# Reading a nanobody interface, one mutant at a time

The target is a secretion system C-terminal sorting domain-containing protein from Salinivirga cyanobacteriivorans, possibly just one domain of it. The site spans several β-strands and their neighbouring loops.

Target sequence: MKGKIAVNPATSVPSEPTFDFTIYPNPAPRGYVTVAVPHTDGQNKVLKLYNALGQIMRTETFSSEAITVNTGLSAGAYFITVRSGEFMRSRKLEIFR

The binder is a 122-residue nanobody, starting as: QVQLQESGGGLVQAGGSLRLSCAVSGSFAMIMLTDWYRQAPGKQRELVASLEIDGDTNYADSVKGRFTITRDNAKNTVYLQMNSLKPEDTAVYYCHATILVSLSTLEFYRYWGQGTQVTVSS

Backbone model:
Amino acid sequence: MKGKIAVNPATSVPSEPTFDFTIYPNPAPRGYVTVAVPHTDGQNKVLKLYNALGQIMRTETFSSEAITVNTGLSAGAYFITVRSGEFMRSRKLEIFR
Amino acid sequence: QVQLQESGGGLVQAGGSLRLSCAVSGSFAMIMLTDWYRQAPGKQRELVASLEIDGDTNYADSVKGRFTITRDNAKNTVYLQMNSLKPEDTAVYYCHATILVSLSTLEFYRYWGQGTQVTVSS
């Protein structure tokens, strides 16, 4: 929720969406990561994993509240987006050996 | 240090068109996600459109086929083309971005614009 309000709008600044997810372990010592999206069981979700250059490395679709991904990726910096319907969030992921 | 500046709002007749712009300025590494949200008085904020760095888009059902989100990477500017506007599209539209500010620390921050009013008269 960092940002600059340049003009005072008629309504309050929108609060952040309630949609969130967690990644563990992070940093990830073996490239296996679990992504948990609480309160979303049965909802179709799309996970995308990107490298630090913004290139897509993996796409997964799931409906459970959590998914474990064997990323197969080398050590480095990455980020994950998760979309559920109209909601989306991103989080950083670090993989090390 | 990152700023989002919306423009392009205004008053338009039903059936008309507007193009909103969101220029991203300041010190950052990459724009990872860009969204447009809208909020009418007394209503909850809703996601309107999203654009991921890989070009993937998502739209609210109420705007599909009428609104298009695009990006000009050279200008660090995202656009929302709004066609076939209806009175129910009247709202303050906010630009929102998830930005990687540093490659060395992998810090992501979310930024909001100030909002731009769109008013669609019948």
């Amino acid at each position: 929720m960092k940002g600059k309000i340049a003009v005072n709008p008629a309504t309050s600044v929108p609060s952040e969406p309630t949609f969130d997810f967690t990644i563990y372990p992070n940093p990830a010592p073996r490239g296996y990561v679990t992504v948990a999206v609480p309160h979303t069981d049965g909802q179709n979700k799309v996970l995308k994993l990107y490298n630090a250059l913004g290139q897509i490395m993996r796409t997964e679709t799931f409906s459970s509240e959590a998914i474990t991904v064997n990323t197969g990726l080398s050590a480095g910096a990455y980020f994950i987006t998760v979309r559920s319907g109209e909601f989306m969030r991103s989080r950083k992921l670090e993989i090390f050996r | 240090q990152v700023q989002l500046q919306e423009s392009g709002g205004g008053l338009v007749q039903a059936g008309g068109s507007l193009r909103l712009s969101c220029a991203v300025s300041g010190s950052f590494a990459m724009i990872m996600l860009t969204d447009w949200y809208r909020q009418a008085p007394g209503k909850q904020r809703e996601l309107v459109a999203s654009l991921e760095i890989d070009g993937d888009t998502n739209y609210a059902d109420s705007v599909k086929g009428r609104f298009t989100i695009t990006r000009d990477n050279a200008k660090n500017t995202v656009y929302l083309q709004m066609n076939s506007l209806k009175p129910e599209d009247t709202a303050v539209y906010y630009c929102h971005a998830t930005i990687l500010v540093s490659l060395s620390t992998l810090e992501f921050y979310r930024y909001w614009g100030q909002g731009t009013q769109v008013t669609v008269s019948s």

Numbering is sequential along each chain and follows no antibody scheme. Every structure here, and every gain, loss or lack of change, is a computational estimate rather than a measurement. Each mutant is made from and compared with the parent sequence, meaning the best design so far. The starting nanobody has no reliable placement on the target.

## 1. What does N58G do?

Prediction: N58G is expected to impair binding. Neither this CDR2 mutant nor its parent can be placed with confidence, so contacts offer no explanation. N58 stays.

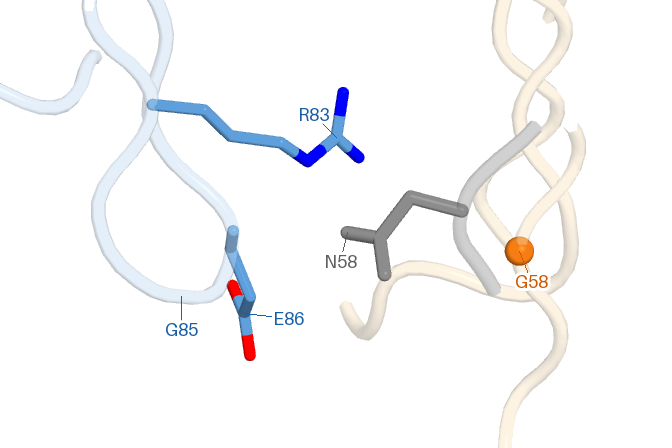
N58G near target R83, G85 and E86, with the old side chain gray, the new residue orange and the target's residues blue. Each close-up shows one of several predicted models, with close polar atoms joined by dashes; the discussion ignores those that don't recur across predictions.

## 2. How does T98H fare?

Prediction: T98H is expected to leave binding about the same. The new CDR3 histidine rests against target R89 and S90, but brings no clear advantage and is not kept.

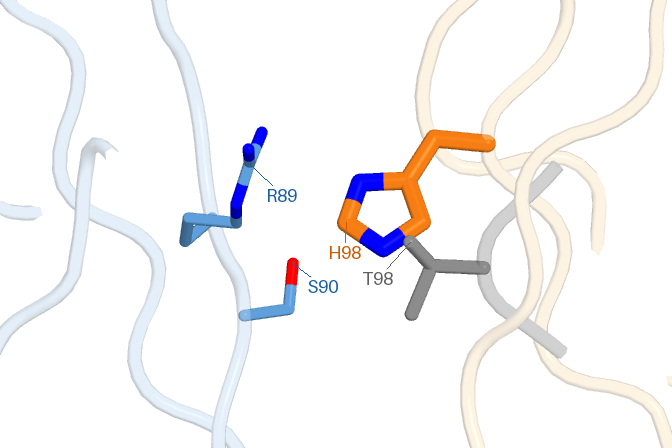
T98H beside target R89 and S90.

## 3. What follows from L106Y?

Prediction: With L106Y, computed binding is essentially unchanged. The nanobody's placement stays uncertain with either leucine or tyrosine at this CDR3 position, and the parent sequence stands.

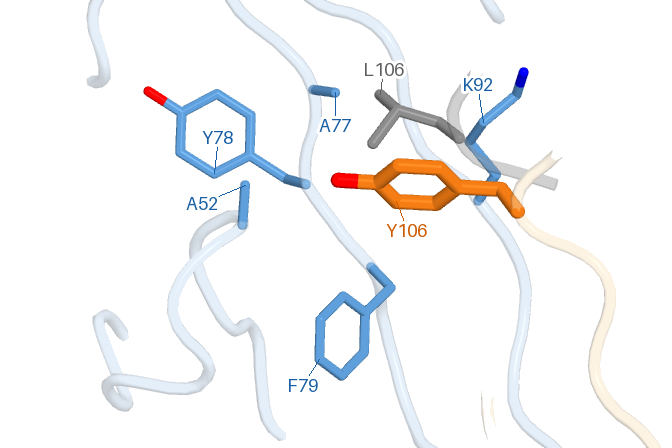
L106Y with target A52, A77, Y78, F79 and K92.

## 4. What is the effect of R110E?

Prediction: R110E is predicted to improve binding greatly. The nanobody now has a defined placement, with its CDR3 glutamate forming a salt bridge to target R89. Reversing the charge plausibly turns repulsion between arginines into attraction. This mutant becomes the parent sequence.

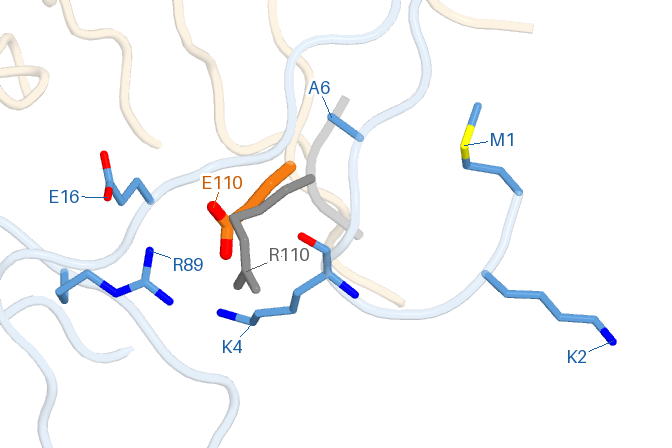
R110E with target M1, K2, K4, A6, E16 and R89.

## 5. What happens with F108P/Y109L/E110Q?

Prediction: F108P/Y109L/E110Q is expected to be a much weaker binder. In the parent's CDR3, F108 lies against target F79 and K92, Y109 meets target M1, K2 and G3, and E110 pairs with target R89. The mutant has no dependable placement. Two aromatic rings and a charge disappear together, so no single mutation can be blamed, and none is kept.

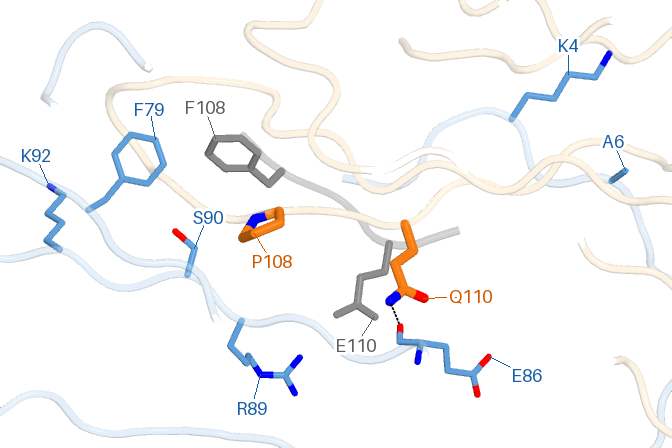
F108P/E110Q with target residues including F79, R89 and K92.

## 6. What does L106E do?

Prediction: Little change in binding is expected from L106E. Both residues touch target A77 and hydrogen-bond to target K92 through their own backbone. Glutamate adds a hydrogen bond to the backbone of target A77, perhaps offset by the cost of drawing a charge out of water. The parent sequence keeps L106.

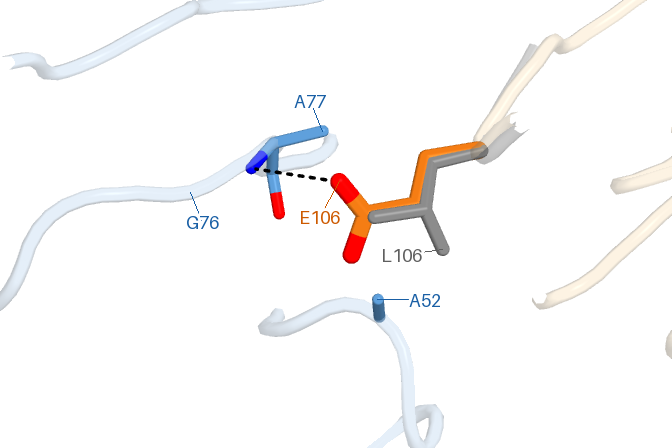
L106E near target A52, G76 and A77.

## 7. How does T98H fare alongside E110?

Prediction: In this parent, T98H is predicted to impair binding severely. Threonine sits against target F79, whereas histidine only grazes target S90. Binder L47 also leaves target F87, and binder E107 loses its salt bridge to target K92. The larger ring may fit poorly in these surroundings, and T98 stays.

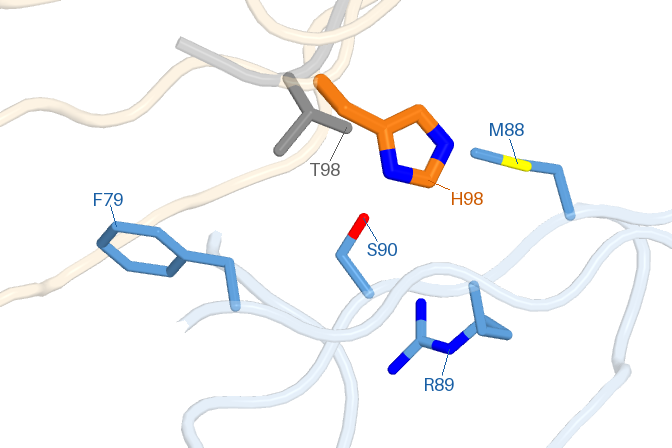
T98H with target F79, M88, R89 and S90.

## 8. What follows from M32I?

Prediction: A much weaker binder is expected from M32I. The CDR1 methionine reaches target Y50 and F79, while isoleucine meets only F79. The nanobody shifts: its E52 gains salt bridges to target K48 and R83 but loses a hydrogen bond to target Y50, and its L33 and L47 lose hydrophobic contacts. A shorter, β-branched side chain may cover this aromatic patch poorly. M32 is retained.

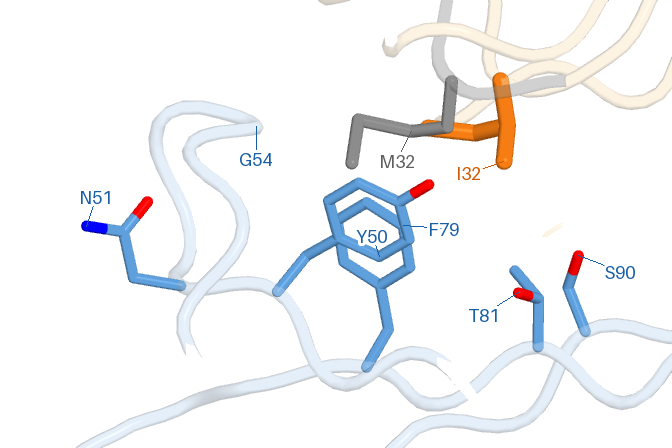
M32I with target residues including Y50, G54 and F79.

## 9. What is the effect of M30R?

Prediction: M30R is predicted to improve binding. Methionine at this CDR1 position touches target L53 and G54. Arginine keeps the L53 contact and hydrogen-bonds to the backbone of target A52 and L53, whose carbonyls probably suit its donor groups. Binder L100 and F108 also gain contacts with target A52 and Y78, respectively. M30R joins R110E in the parent sequence.

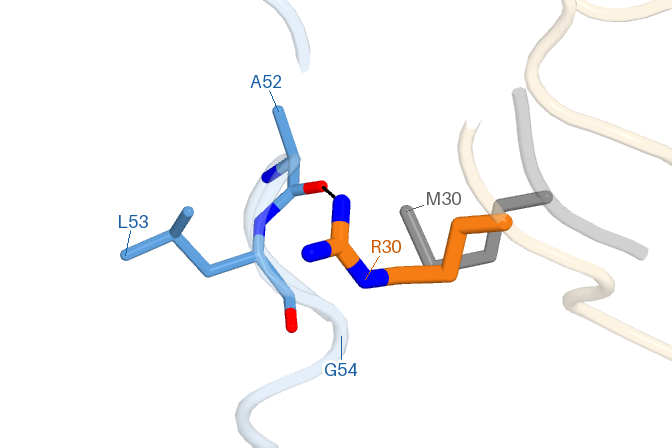
M30R beside target A52, L53 and G54.

## 10. What happens with M32F/T98H/L106E?

Prediction: M32F/T98H/L106E is expected to be a stronger binder. Binder F32 keeps methionine's contacts with target Y50, G54 and F79 and extends to N51 and A52. Binder H98 touches target F79, as threonine does, and adds packing and a hydrogen bond with target S90. Binder E106 again bonds to the backbone of target A77. As the nanobody shifts, its E52 gains a salt bridge to target K48 and its D56 loses one to target R83.

All three mutations are carried forward. Alone, in earlier parents, L106E is neutral and T98H neutral or harmful, which suggests that context matters. M32F is not tested separately, so the credit belongs to the combination.

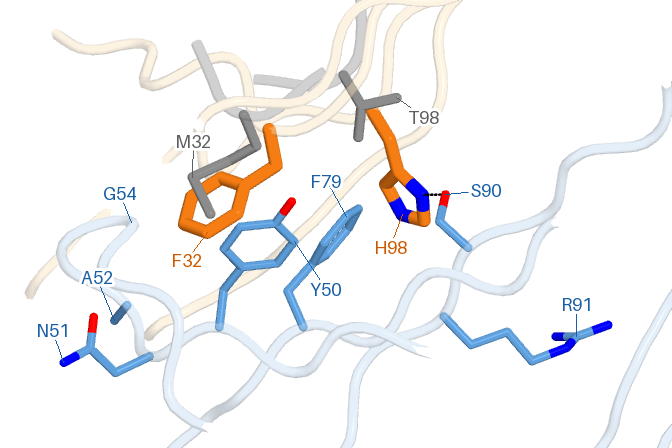
M32F/T98H with target residues including Y50, N51, A52, F79 and S90.

## 11. What does Y111R do?

Prediction: Y111R is predicted to impair binding sharply. The CDR3 tyrosine rests on target A6, while arginine finds no lasting partner. The nanobody moves, and its L47 and H98 lose packing against target F87 and S90, respectively. Alanine's small nonpolar surface probably suits a ring better than a charge. Y111 stays.

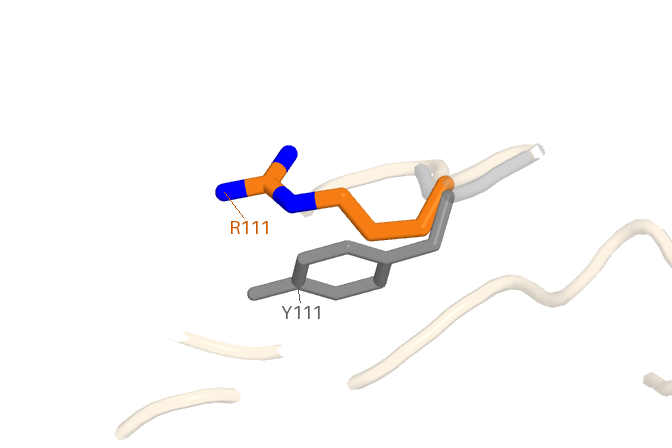
Y111R, with the old binder superimposed on the new pose and no target residue near enough to draw.

## 12. How does L100W fare?

Prediction: L100W is expected to make a far weaker binder. The CDR3 leucine touches only target A52, and tryptophan adds target A77, Y78 and K92. However, the nanobody shifts, and its E106 loses the hydrogen bond to target A77 and approaches the like-charged target E94. The extra bulk seems to disturb the surrounding fit, and the mutation is dropped.

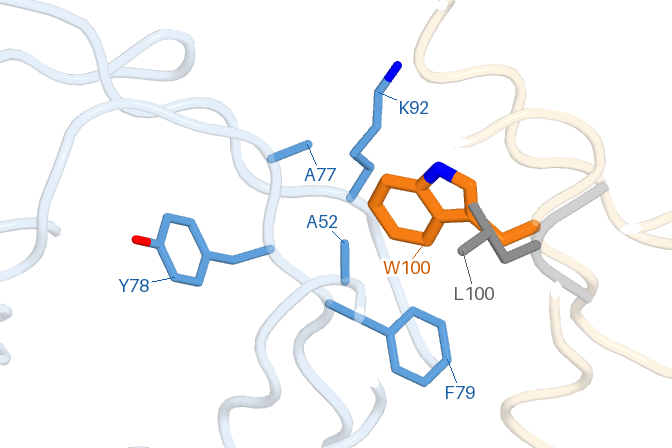
L100W among target A52, A77, Y78, F79 and K92.

## 13. What follows from E52R?

Prediction: E52R is predicted to impair binding greatly. The CDR2 glutamate forms a salt bridge with target K48, hydrogen-bonds to target Y50 and T81, and lies against T81 and M88. Arginine preserves the packing and the T81 bond, but puts a positive charge beside target K48 and R83. Repulsion in place of attraction is the likely cost. E52 remains.

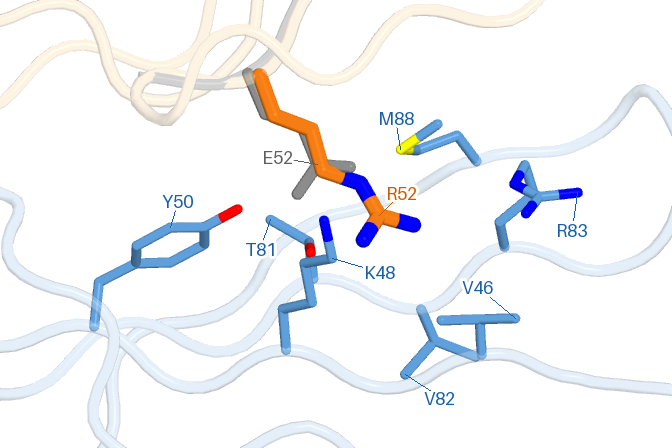
E52R with target residues including K48, Y50, T81 and R83.

## 14. What is the effect of T105Q?

Prediction: T105Q is expected to bind about as well as its parent. The CDR3 threonine merely brushes target K92, and glutamine makes no persistent contact. Although the nanobody shifts and its Q114 leaves target N8, this side chain appears to matter little. The parent sequence is unchanged.

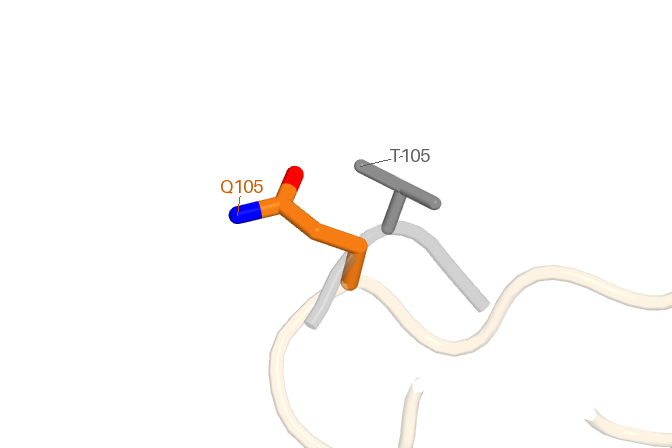
T105Q, with no target residue close enough to show.

## 15. What does E52D do?

Prediction: A far weaker binder is expected from E52D. Aspartate keeps the salt bridge to target K48 and the contact with M88, but loses the hydrogen bonds to target Y50 and T81, and the nanobody moves. Charge alone seems insufficient: glutamate's extra methylene probably lets it reach all these partners at once. E52 is kept.

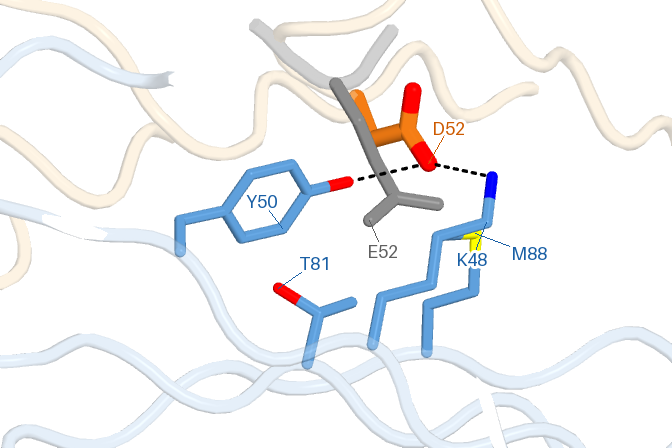
E52D beside target K48, Y50, T81 and M88.

## 16. How does E110W fare?

Prediction: E110W is predicted to impair binding heavily. The salt bridge to target R89 disappears, tryptophan finds no stable contact, and the nanobody shifts. Together with R110E, this suggests that the position favors a negative charge. E110 stays.

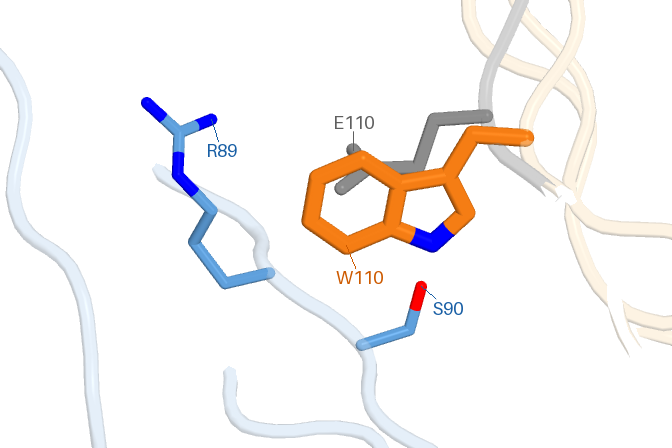
E110W near target R89 and S90.

## 17. What happens with F32P/D54E/E110Q?

Prediction: F32P/D54E/E110Q is expected to be a much weaker binder. Proline retains target G54 and F79 but gives up Y50, N51 and A52. In CDR2, D54 has a salt bridge to target K48 and a hydrogen bond to target Y50, whereas E54 only touches target Q55. Binder Q110 trades the salt bridge with target R89 for hydrogen bonds to target S90 and, backbone to backbone, A6. The nanobody also moves. Any of these changes could contribute, and the set is discarded.

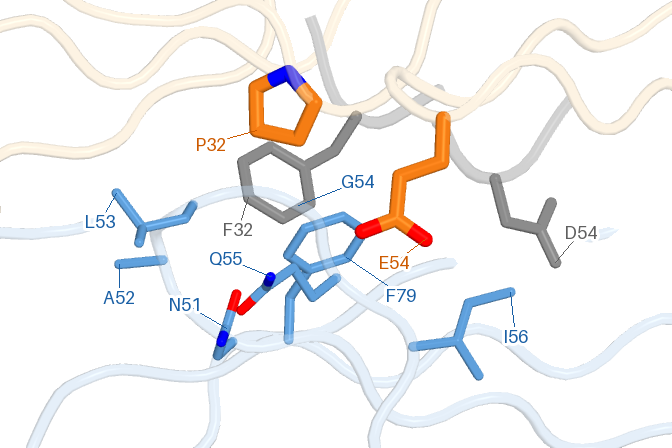
F32P/D54E with target residues including N51, A52, G54, Q55 and F79.

## 18. What follows from L33Y?

Prediction: L33Y is predicted to impair binding severely. Either residue at this CDR1 position contacts target F79 and M88, so the local contacts do not explain the drop. Elsewhere, binder L47 and Q114 lose touch with target F87 and N8, hinting that the larger ring unsettles the framework's fit. L33 is retained.

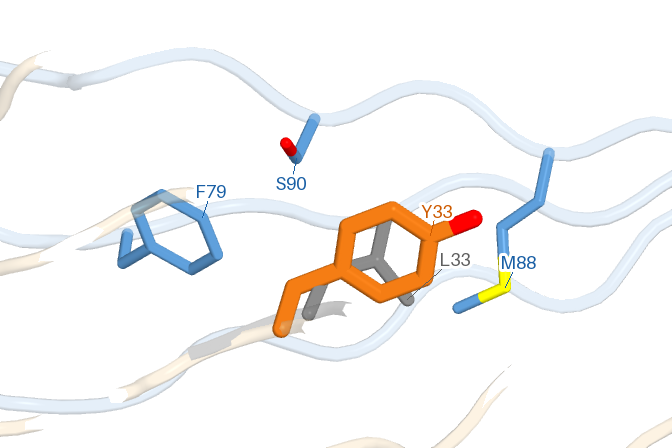
L33Y with target F79, M88 and S90.

## What does this target want from a binder?

The best design overall is mutant 10, which carries M30R/M32F/T98H/L106E/R110E. Its interface is modelled with confidence, and it is expected to be a far stronger binder than the starting nanobody.

Final sequence: QVQLQESGGGLVQAGGSLRLSCAVSGSFARIFLTDWYRQAPGKQRELVASLEIDGDTNYADSVKGRFTITRDNAKNTVYLQMNSLKPEDTAVYYCHAHILVSLSTEEFYEYWGQGTQVTVSS

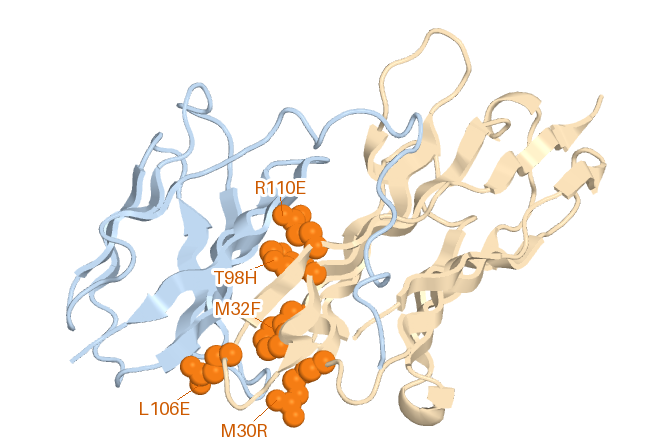
The whole final complex, with the target pale blue, the binder pale orange and side chains that differ from the start as orange spheres.

The predictions favor acidic residues facing the target's basic ones. Binder E110 pairs with target R89, while binder E52, D54 and D56 gather around target K48. At binder position 52, glutamate's length appears to matter as well as its charge.

They also favor closely fitted nonpolar contacts. Binder F32, L33 and F108 surround target F79, and binder L100 and Y111 cover target A52 and A6, respectively. Arginine at binder position 30 adds hydrogen bonding to a target loop's backbone. Binder F32, H98 and E106 are supported as a set and are best kept together.

The predictions argue against arginine at binder positions 52, 110 and 111, aspartate at 52, isoleucine at 32, and larger aromatic rings at 33, 100 and 110. An added contact seems worthwhile only when the rest of the interface can accommodate it.